The target is an LprI family lysozyme inhibitor from Succinivibrio, or possibly one domain of it: MKTKLSWIFILCFLFQSYALADADDDFKQCSLLAEDDFALSECYNSAISAYEKRVMSALNDILNADIEDSYKMDLKNSHRAWINYKEMTSKVIYSAQDGIAASVISSDFILKTTKQHALILEDLKKTLGLL

The starting antibody Fv, numbered sequentially along each chain, is: VH: EVQLQESGPSLVKPSQTLSLTCSVTGDSVTYGSWSWIRKFPGNKLEYMGYITFDGDAEYHPSLKSRISITRDTSKNQYYLQLNSVTTEDTATYYCASTRRGVWGAGTTVTVSS VL: DIVLTQSPATLSVTPGDSVSLSCRASQSVRKILHWYQQKSHESPRLLIKYTSVRESGIPSRFSGSGSGTDFTLSINSVETEDFGMYFCQQDYTWPPTFGGGTKLEIK

The two are predicted to dock like this:
């Protein structure tokens, strides 16, 4: 067998995958088990909350760092713009759609944009040499 | 789970400053926006304003000249200060999480001589 | 400010009755209109958000409808725990504003 990987490599890969799992994996499992719209809503709320905490943790770490005040001001303005974008877009979704469809579409939008914002801020922490 | 608790005086004299504290547990005051809302005798509700992640605040236009909302992140608290109160400021004051729809139990403040 | 006018001011019913509460806005709030319940000595509880979306844990007997300026909260088969005050709130235009409330009381 010329192409077999050792079980050590396979286990290491699977272990690394599990060690790097994030709120996305929890959301997928939660949503597969959701039996109704309220259960699905709770899956969204939990995942959004997890990414919101990551956003604020990364943002606060940068804002508390010993770096230029002008940089911190630009970052605060960027984050405020993101909050406004998120809120206004959610209101557009609810205005355009009815009931459960609007709730699902809005929750999915909020989850995606919050995850992306968290990843951007965490990458920015790395660029600035912060832990 | 997020919990909010108001504290402060139950009686304030006219022309004085009303100062209230909201103590937050289960979440950080740096996460999202945090509001003050009051309910007058006769069940009229008024959204007074909110404070956001960086300590900036937005106020109801009718209160803008005499209201201040601030926070202390080390104590995980945020505050209401309402200057130059009159008997018309007699109300039940609530702190609330705008993101989660969670309200404190409320504290009744009477403005009277 | 957007004025929200709720009617009736008081609604007296027997448990088991079905009721509708009205909220009218002075200008369009699209669908950005929420309903709260407040019982004596309790904080307000969010029932319905964005006109028609029930909050988690709210019984299915509560429903909301409307758009623009005319909104309705419906309670199908009122239960004894449903008596109290009901407020609508808009969050479309700053500042957020509340209606004057409808008191739901036992006949």
């Amino acid at each position: 067998m010329k192409t077999k990987l050792s079980w050590i490599f396979i286990l290491c890969f699977l272990f690394q995958s599990y060690a790097l799992a994030d709120a996305d994996d929890d959301f997928k499992q939660c949503s597969l088990l959701a039996e109704d719209d309220f259960a699905l809503s709770e899956c969204y709320n939990s995942a959004i909350s997890a990414y919101e905490k990551r956003v604020m943790s990364a943002l606060n770490d940068i804002l508390n760092a010993d770096i230029e005040d002008s940089y911190k001001m630009d970052l605060k303005n960027s984050h405020r713009a993101w909050i406004n974008y998120k809120e206004m877009t959610s209101k557009v979704i609810y205005s355009a759609q009815d009931g459960i469809a609007a709730s699902v579409i809005s929750s999915d939008f909020i989850l995606k944009t919050t995850k992306q914002h968290a990843l951007i801020l965490e990458d920015l922490k790395k660029t600035l040499g912060l832990l | 789970e997020v919990q909010l608790q108001e504290s402060g005086p139950s009686l304030v004299k006219p022309s004085q400053t009303l100062s209230l504290t909201c103590s937050v547990t289960g979440d950080s005051v740096t996460y999202g926006s945090w509001s003050w809302i009051r309910k007058f005798p006769g069940n009229k509700l008024e959204y007074m304003g909110y404070i956001t992640f960086d300590g900036d605040a937005e106020y109801h236009p009718s209160l803008k000249s005499r209201i201040s909302i601030t926070r202390d992140t080390s104590k995980n608290q945020y505050y209401l200060q309402l200057n130059s109160v009159t008997t018309e400021d007699t109300a039940t004051y609530y702190c609330a999480s705008t993101r989660r729809g969670v309200w404190g139990a409320g504290t009744t403040v009477t403005v009277s001589s | 400010d957007i004025v929200l006018t709720q009617s009736p001011a008081t609604l007296s019913v027997t448990p088991g009755d079905s009721v509708s509460l009205s909220c009218r806005a002075s200008q369009s709030v699209r669908k950005i209109l929420h309903w709260y319940q407040q019982k004596s000595h309790e904080s307000p509880r969010l029932l319905i958000k964005y006109t028609s979306v029930r909050e988690s844990g709210i019984p299915s007997r509560f429903s909301g409808s409307g758009s623009g300026t005319d909104f309705t909260l419906s309670i199908n088969s009122v239960e004894t725990e449903d008596f109290g005050m009901y407020f609508c709130q808009q969050d479309y235009t700053w500042p957020p504003t509340f209606g004057g409330g409808t008191k739901l009381e036992i006949k």

Every structure and binding change described here is a computational prediction, not an experimental observation.

## Trial 1: CDR-H2

We begin with heavy p.Ala57Thr and p.Glu58Asp, and computed binding goes down. Neither original residue steadily touches the target, yet the variant cannot be docked with confidence. The contacts offer no explanation, and we keep the starting antibody as the working design.

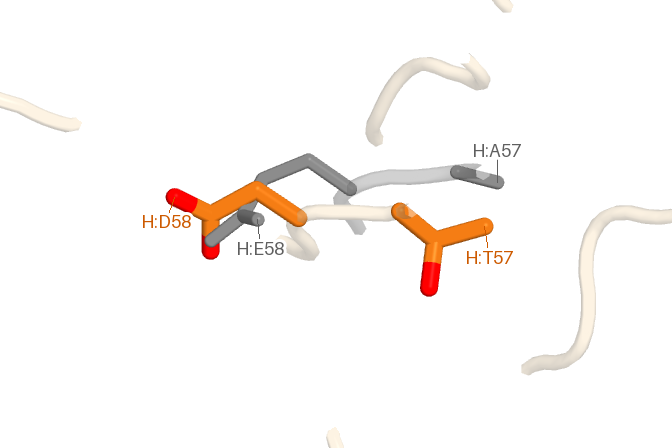
Heavy p.Ala57Thr and p.Glu58Asp, with old side chains gray and new ones orange; target residues, blue in these close-ups, are too distant to appear here. Each close-up shows one of several predicted models, with close polar atoms joined by dashes; the description keeps to bonds found in a majority of the models.

## Trial 2: CDR-H1, H3 and L2

Heavy p.Tyr31Ile and p.Gly101Asn, together with light p.Ser56Gly, are predicted to be advantageous. Heavy Tyr31 rests on the target's helical Met56, while isoleucine packs against both Met56 and Lys53. A compact, branched side chain may suit this surface of methionine and lysine carbons.

Heavy position 101 makes no steady contact either way. Light Gly56 gives up a hydrogen bond to target Glu42 and only grazes Phe38, and light Arg30 eases off target Ser95. We cannot divide the credit, and all three mutations enter the working design.

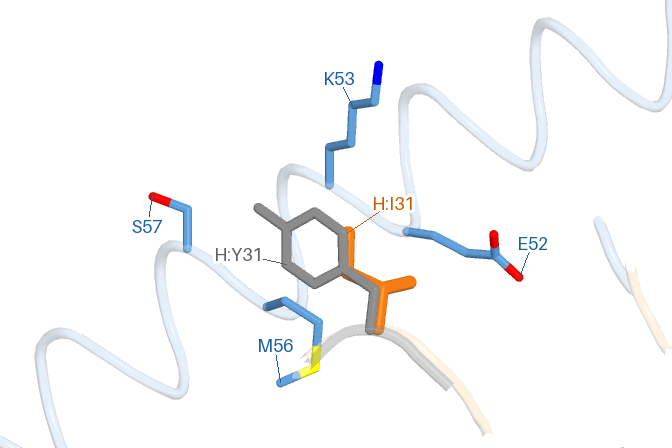
Heavy p.Tyr31Ile beside target Glu52, Lys53, Met56 and Ser57.

## Trial 3: CDR-H2, H3 and L3

With heavy p.Asp54Val, heavy p.Arg100Lys and light p.Tyr92Leu, computed binding goes down sharply. The model finds no reliable complex, so we reason from the old contacts. Heavy Arg100 and light Tyr92 only brush target Ser49 and Lys91, respectively, but heavy Asp54 forms a salt bridge with target Arg80. Valine cannot supply that negative charge, making it the likeliest culprit. We keep none of the three.

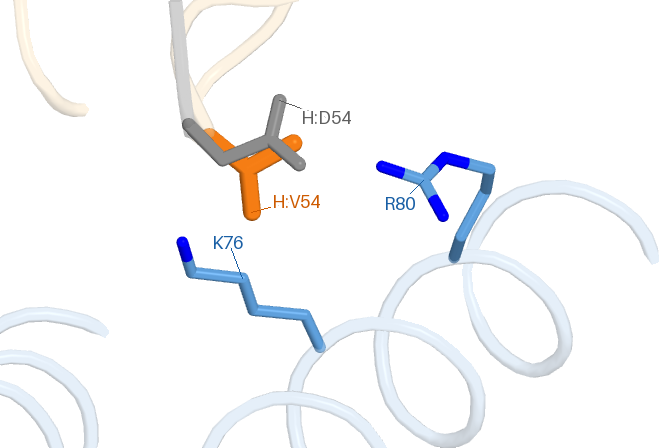
Heavy p.Asp54Val near target Lys76 and Arg80, with the variant laid onto the earlier design's pose.

## Trial 4: CDR-H1, H2 and L1

Combining heavy p.Thr30Asp and p.Asp56Glu with light p.Arg30Asn gives a better predicted binder. Heavy Thr30 merely skims target Met56 and Asn60. Aspartate settles against Met56 and hydrogen-bonds to Asn60, whose amide is a natural partner for a carboxylate.

Notice that heavy Glu56 loses the salt bridge its predecessor makes to target Arg80, so that particular bridge appears dispensable. Light position 30 stays marginal at target Ser95. Elsewhere, heavy Phe53 gains packing on target Lys76, and light Tyr50 on target Lys91. The whole set joins the working design.

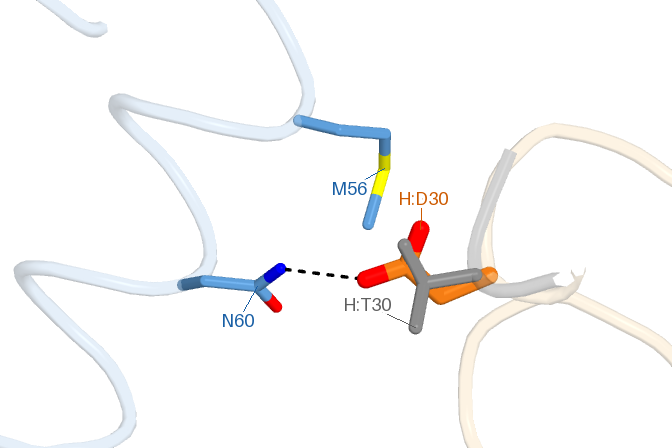
Heavy p.Thr30Asp beside target Met56 and Asn60.

## Trial 5: CDR-L2

Light p.Ser52Phe, p.Val53Ile and p.Gly56Ser are predicted to be damaging. Light Ser52 hydrogen-bonds to Asp98 and the backbone of Gly99, both in a target loop. Phenylalanine has no hydroxyl and scarcely reaches either, which plausibly explains the decline.

Light Ile53 adds target Ser103 to valine's contacts with Tyr94 and Gly99, and light Ser56 packs on target Phe38, but the packing gained elsewhere in the previous trial disappears. The working design stands.

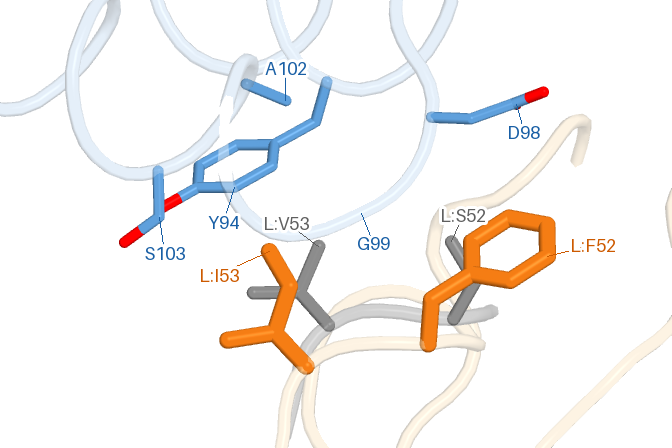
Light p.Val53Ile and p.Ser52Phe with target Tyr94, Asp98, Gly99, Ala102 and Ser103.

## Trial 6: CDR-H1, H2 and L2

Heavy p.Ile31Leu, heavy p.Phe53Asn and light p.Gly56Ala make a far poorer predicted binder. Heavy Phe53 lies against a helical patch of target Leu59, Lys76, His79, Arg80 and Ile83. Asparagine touches Met56 and hydrogen-bonds to His79, but a small polar group probably cannot replace that broad aromatic packing.

Heavy Leu31 also keeps target Glu52 and Lys53 while losing Met56, and heavy Asp30 loses its bond to target Asn60. New packing by light Ala56 on target Phe38 and heavy Glu56 on target Arg80 does not rescue the variant, and we discard it.

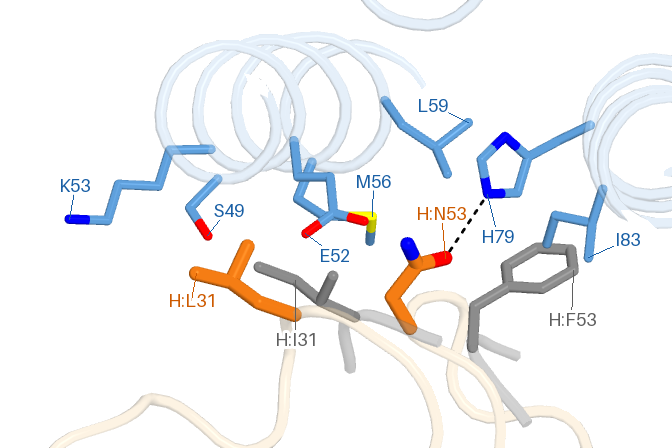
Heavy p.Phe53Asn and p.Ile31Leu among target Ser49, Glu52, Lys53, Met56, Leu59, His79 and Ile83.

## Trial 7: CDR-L1 and L2

Next come light p.Lys31Ser, p.Tyr50Arg and p.Ser52His, and computed binding goes down steeply. No trustworthy pose emerges. In the working design, light Lys31 packs on target Ser95 and pairs with Asp98, light Tyr50 lies on target Lys91 and Tyr94, and light Ser52 binds the target loop. Removing the charge partner, the ring and the small hydroxyl together may be too much, so all three original residues stay.

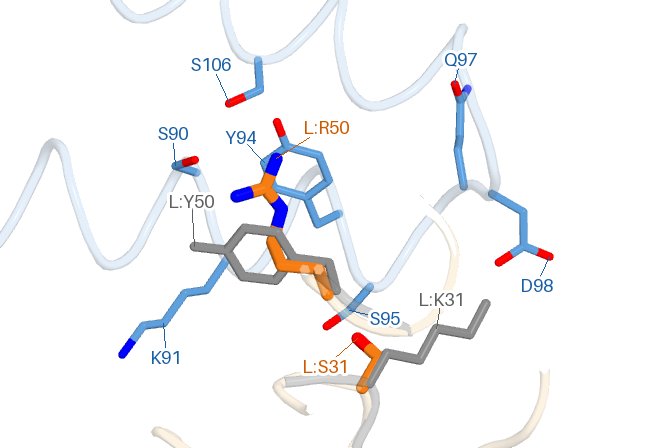
Light p.Lys31Ser and p.Tyr50Arg, laid onto the earlier pose, near target Ser90, Lys91, Tyr94, Ser95, Gln97, Asp98 and Ser106.

## Trial 8: Light framework and CDR-L2

The pair light p.Lys49Ser and p.Ser52Arg is a poorer predicted binder. Light Arg52 packs against target Asp98 and forms a salt bridge, but serine's bond to the Gly99 backbone is gone. Light Ser49 loses the framework lysine's faint contact with target Tyr94 and Ser103, and light Tyr50 leaves target Lys91. Matching the loop's charge is apparently not enough here, and we set the pair aside.

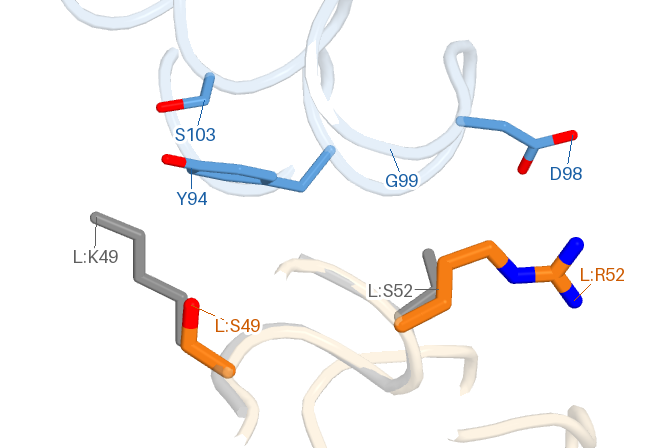
Light p.Ser52Arg and p.Lys49Ser with target Tyr94, Asp98, Gly99 and Ser103.

## Trial 9: CDR-H3, L1 and L2

Heavy p.Arg99Trp with light p.Lys31Ile and p.Tyr50Lys is predicted to be severely damaging. The variant's placement is uncertain, but we know what it removes. Heavy Arg99 forms a salt bridge with target Glu52, as light Lys31 does with target Asp98, and neither replacement is charged. Light position 50 also loses its ring against target Tyr94. Any of these could matter, and none of the mutations is kept.

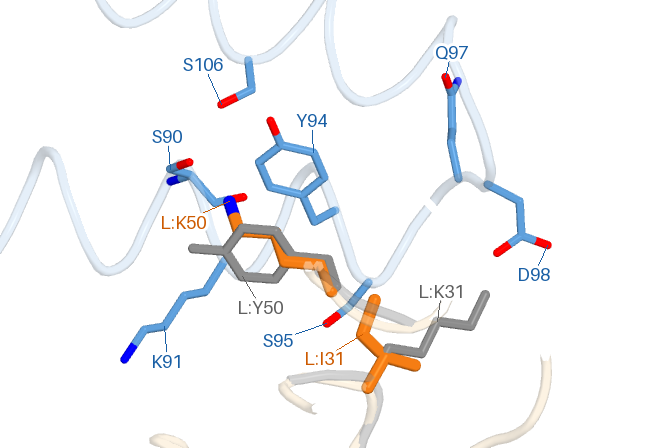
Light p.Lys31Ile and p.Tyr50Lys on the earlier design's pose, beside target Ser90, Lys91, Tyr94, Ser95, Gln97, Asp98 and Ser106.

## Trial 10: CDR-L2 and L3

Under light p.Ser52Leu and p.Asp91Glu, computed binding goes down a long way. Light position 91 bonds to target Lys91 through backbone, and that interaction survives. Light Leu52 packs on target Gly99 but forfeits serine's hydrogen bonds, while light Tyr50 slips off target Lys91. The lost polar contacts are the clearest suspect, though glutamate's extra length may contribute. The working design is unchanged.

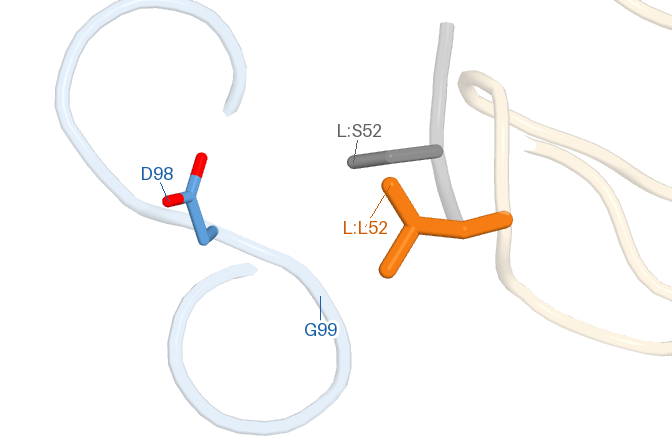
Light p.Ser52Leu next to target Asp98 and Gly99.

## Trial 11: CDR-H1 and H3

Heavy p.Asp30Gly, p.Ile31Tyr and p.Arg99Lys yield a poorer predicted binder. Heavy Gly30 has no side chain to engage target Met56 or Asn60, and heavy Tyr31 retains only Met56, losing Glu52 and Lys53. Heavy Lys99 keeps its positive charge but switches partners from target Glu52 to Glu87. All three loosen the hold on the same target helix, a likely reason for the decline, and we drop them.

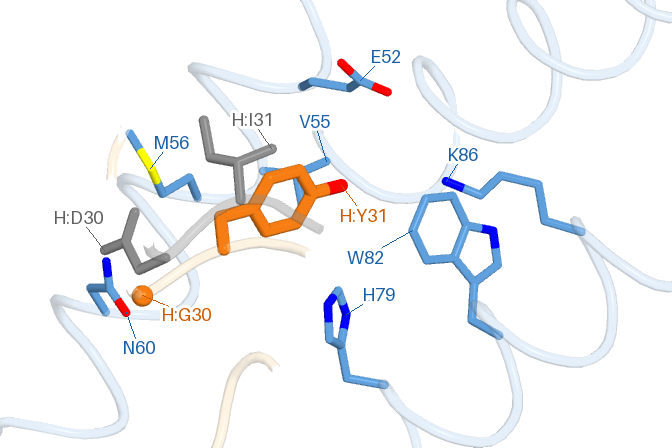
Heavy p.Ile31Tyr and p.Asp30Gly with target Glu52, Val55, Met56, Asn60, His79, Trp82 and Lys86.

## Trial 12: CDR-H3, L1 and L2

Heavy p.Arg99Trp, now with light p.Ile32Tyr and p.Ser52Val, sends computed binding far down. Heavy Trp99 packs on target Lys86, Glu87 and Ile110, leaving heavy Arg100 to take over the salt bridge to Glu52. Light Tyr32 preserves isoleucine's packing on target Lys91, but light Val52 loses the loop hydrogen bonds and hardly meets target Gly99.

Heavy Phe53 also lets go of target Lys76, and light Lys31 of target Ser95. New bulk seems a poor trade for the original polar contacts, and the variant is discarded.

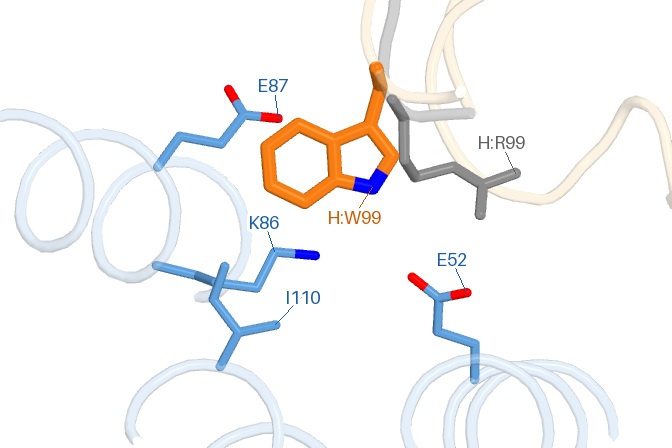
Heavy p.Arg99Trp among target Glu52, Lys86, Glu87 and Ile110.

## Trial 13: CDR-L1, framework and L2

Light p.Ile32Pro, p.Lys49Thr and p.Ser52Asn are predicted to be damaging. Light Pro32 loses the packing on target Lys91, and light Thr49 has no steady contact. Light Asn52 still hydrogen-bonds to target Asp98 but misses the Gly99 backbone, suggesting that polarity alone does not reproduce serine's fit. Light Lys31 gains a bond to the backbone of target Tyr94, but we stay with the working design.

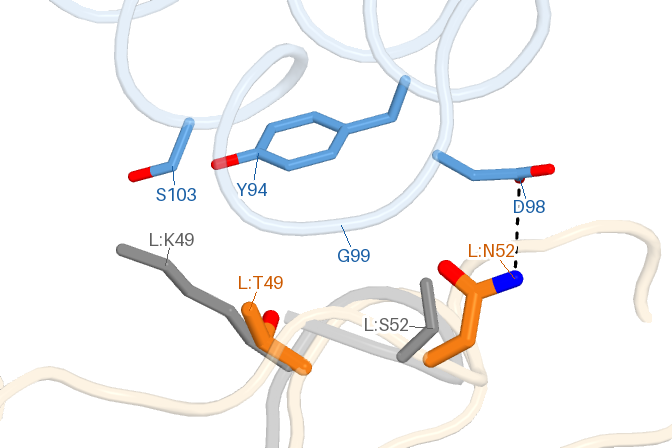
Light p.Ser52Asn and p.Lys49Thr near target Tyr94, Asp98, Gly99 and Ser103.

## Trial 14: CDR-H1 and L2

Together, heavy p.Ile31Leu and light p.Val53Ile make a much poorer predicted binder. Heavy Leu31 holds target Met56 but loses Glu52 and Lys53. Light Ile53 again reaches target Ser103, while light Ser52 loses its bond to the Gly99 backbone and light Tyr50 leaves target Lys91.

These look like conservative mutations, but moving a branch or adding a carbon can upset a close fit. Each also appears in an earlier unfavorable variant, though neither is tested alone. We keep neither.

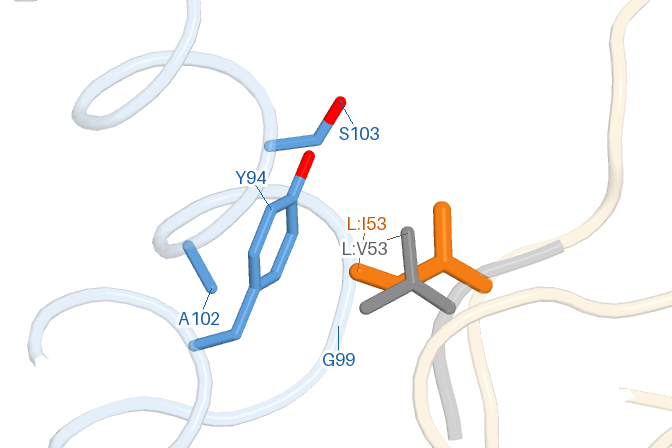
Light p.Val53Ile against target Tyr94, Gly99, Ala102 and Ser103.

## Trial 15: CDR-L1 and L3

With light p.Val29Ile and p.Pro95Leu, computed binding goes up. Neither position steadily touches the target before or after, so the contacts do not explain the gain; an effect on loop shape is only a guess. Light Tyr50 loses target Lys91 here too, which cautions us against blaming that contact for earlier declines. Both mutations enter the working design.

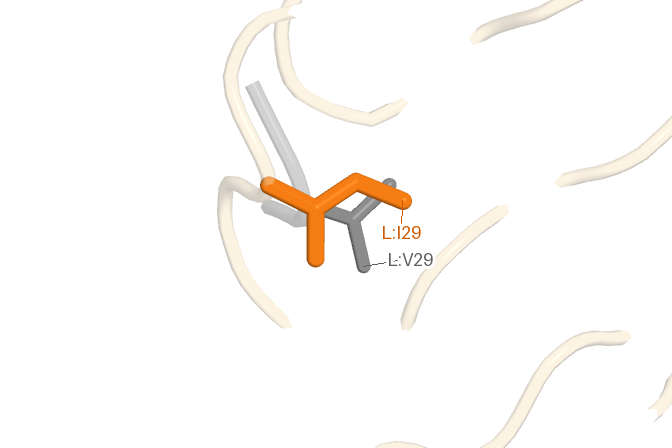
Light p.Val29Ile, with no target residue near enough to be drawn.

## Trial 16: CDR-H1 and light framework

Heavy p.Asp30Trp and light p.Lys49Val are predicted to be strongly damaging. Heavy Trp30 packs on target Met56 and Asn60 but loses aspartate's hydrogen bond. Light Val49 has no steady contact, and light Ser52 disengages from target Asp98. Lysine at light 49 may help position its neighbors, since every variant replacing it fares worse, though always alongside other mutations. We retain the working design.

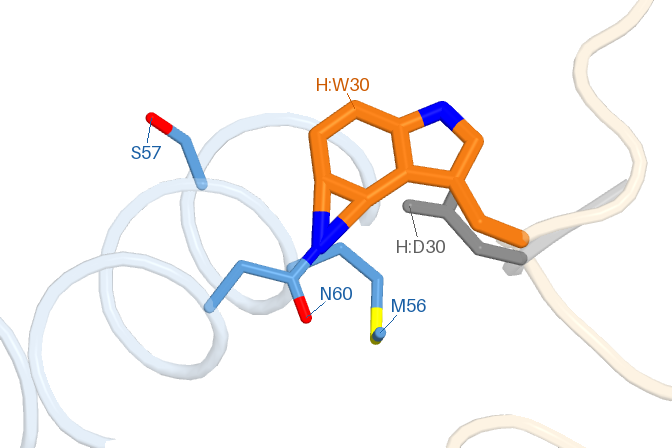
Heavy p.Asp30Trp beside target Met56, Ser57 and Asn60.

## The resulting design

The best design comes from trial 15. It is a far better predicted binder than the start, with a confidently modelled interface. It carries heavy p.Thr30Asp, p.Tyr31Ile, p.Asp56Glu and p.Gly101Asn, and light p.Val29Ile, p.Arg30Asn, p.Ser56Gly and p.Pro95Leu.

Its sequence is: VH: EVQLQESGPSLVKPSQTLSLTCSVTGDSVDIGSWSWIRKFPGNKLEYMGYITFDGEAEYHPSLKSRISITRDTSKNQYYLQLNSVTTEDTATYYCASTRRNVWGAGTTVTVSS VL: DIVLTQSPATLSVTPGDSVSLSCRASQSINKILHWYQQKSHESPRLLIKYTSVREGGIPSRFSGSGSGTDFTLSINSVETEDFGMYFCQQDYTWLPTFGGGTKLEIK

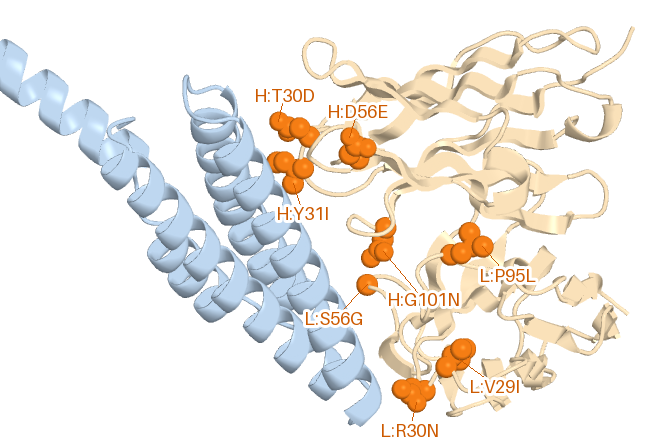
The whole final complex, with the target pale blue, the binder pale orange and side chains that differ from the start as orange spheres.

So what does this target want? Because the mutations come in groups, our answer rests on patterns. On the heavy chain, the predictions favor aromatic Phe53 on the target patch around Leu59, His79 and Ile83, and branched Ile31 against target Glu52, Lys53 and Met56. Around that packing they favor matched polar partners: heavy Asp30 for target Asn60, heavy Asp54 for target Arg80, and heavy Arg99 for target Glu52.

On the light chain, they favor positive Lys31 at target Asp98 and a small hydroxyl, Ser52, that reaches both Asp98 and the Gly99 backbone. Light Tyr50 and Val53 supply packing on target Tyr94, while light Ile32 and the backbone of light Asp91 hold target Lys91.

The predictions argue against replacing light Ser52 or Lys49, putting leucine at heavy 31, and removing the charge at heavy 54, heavy 99 or light 31. Above all, they disfavor trading a well-placed hydrogen bond or salt bridge for hydrophobic bulk.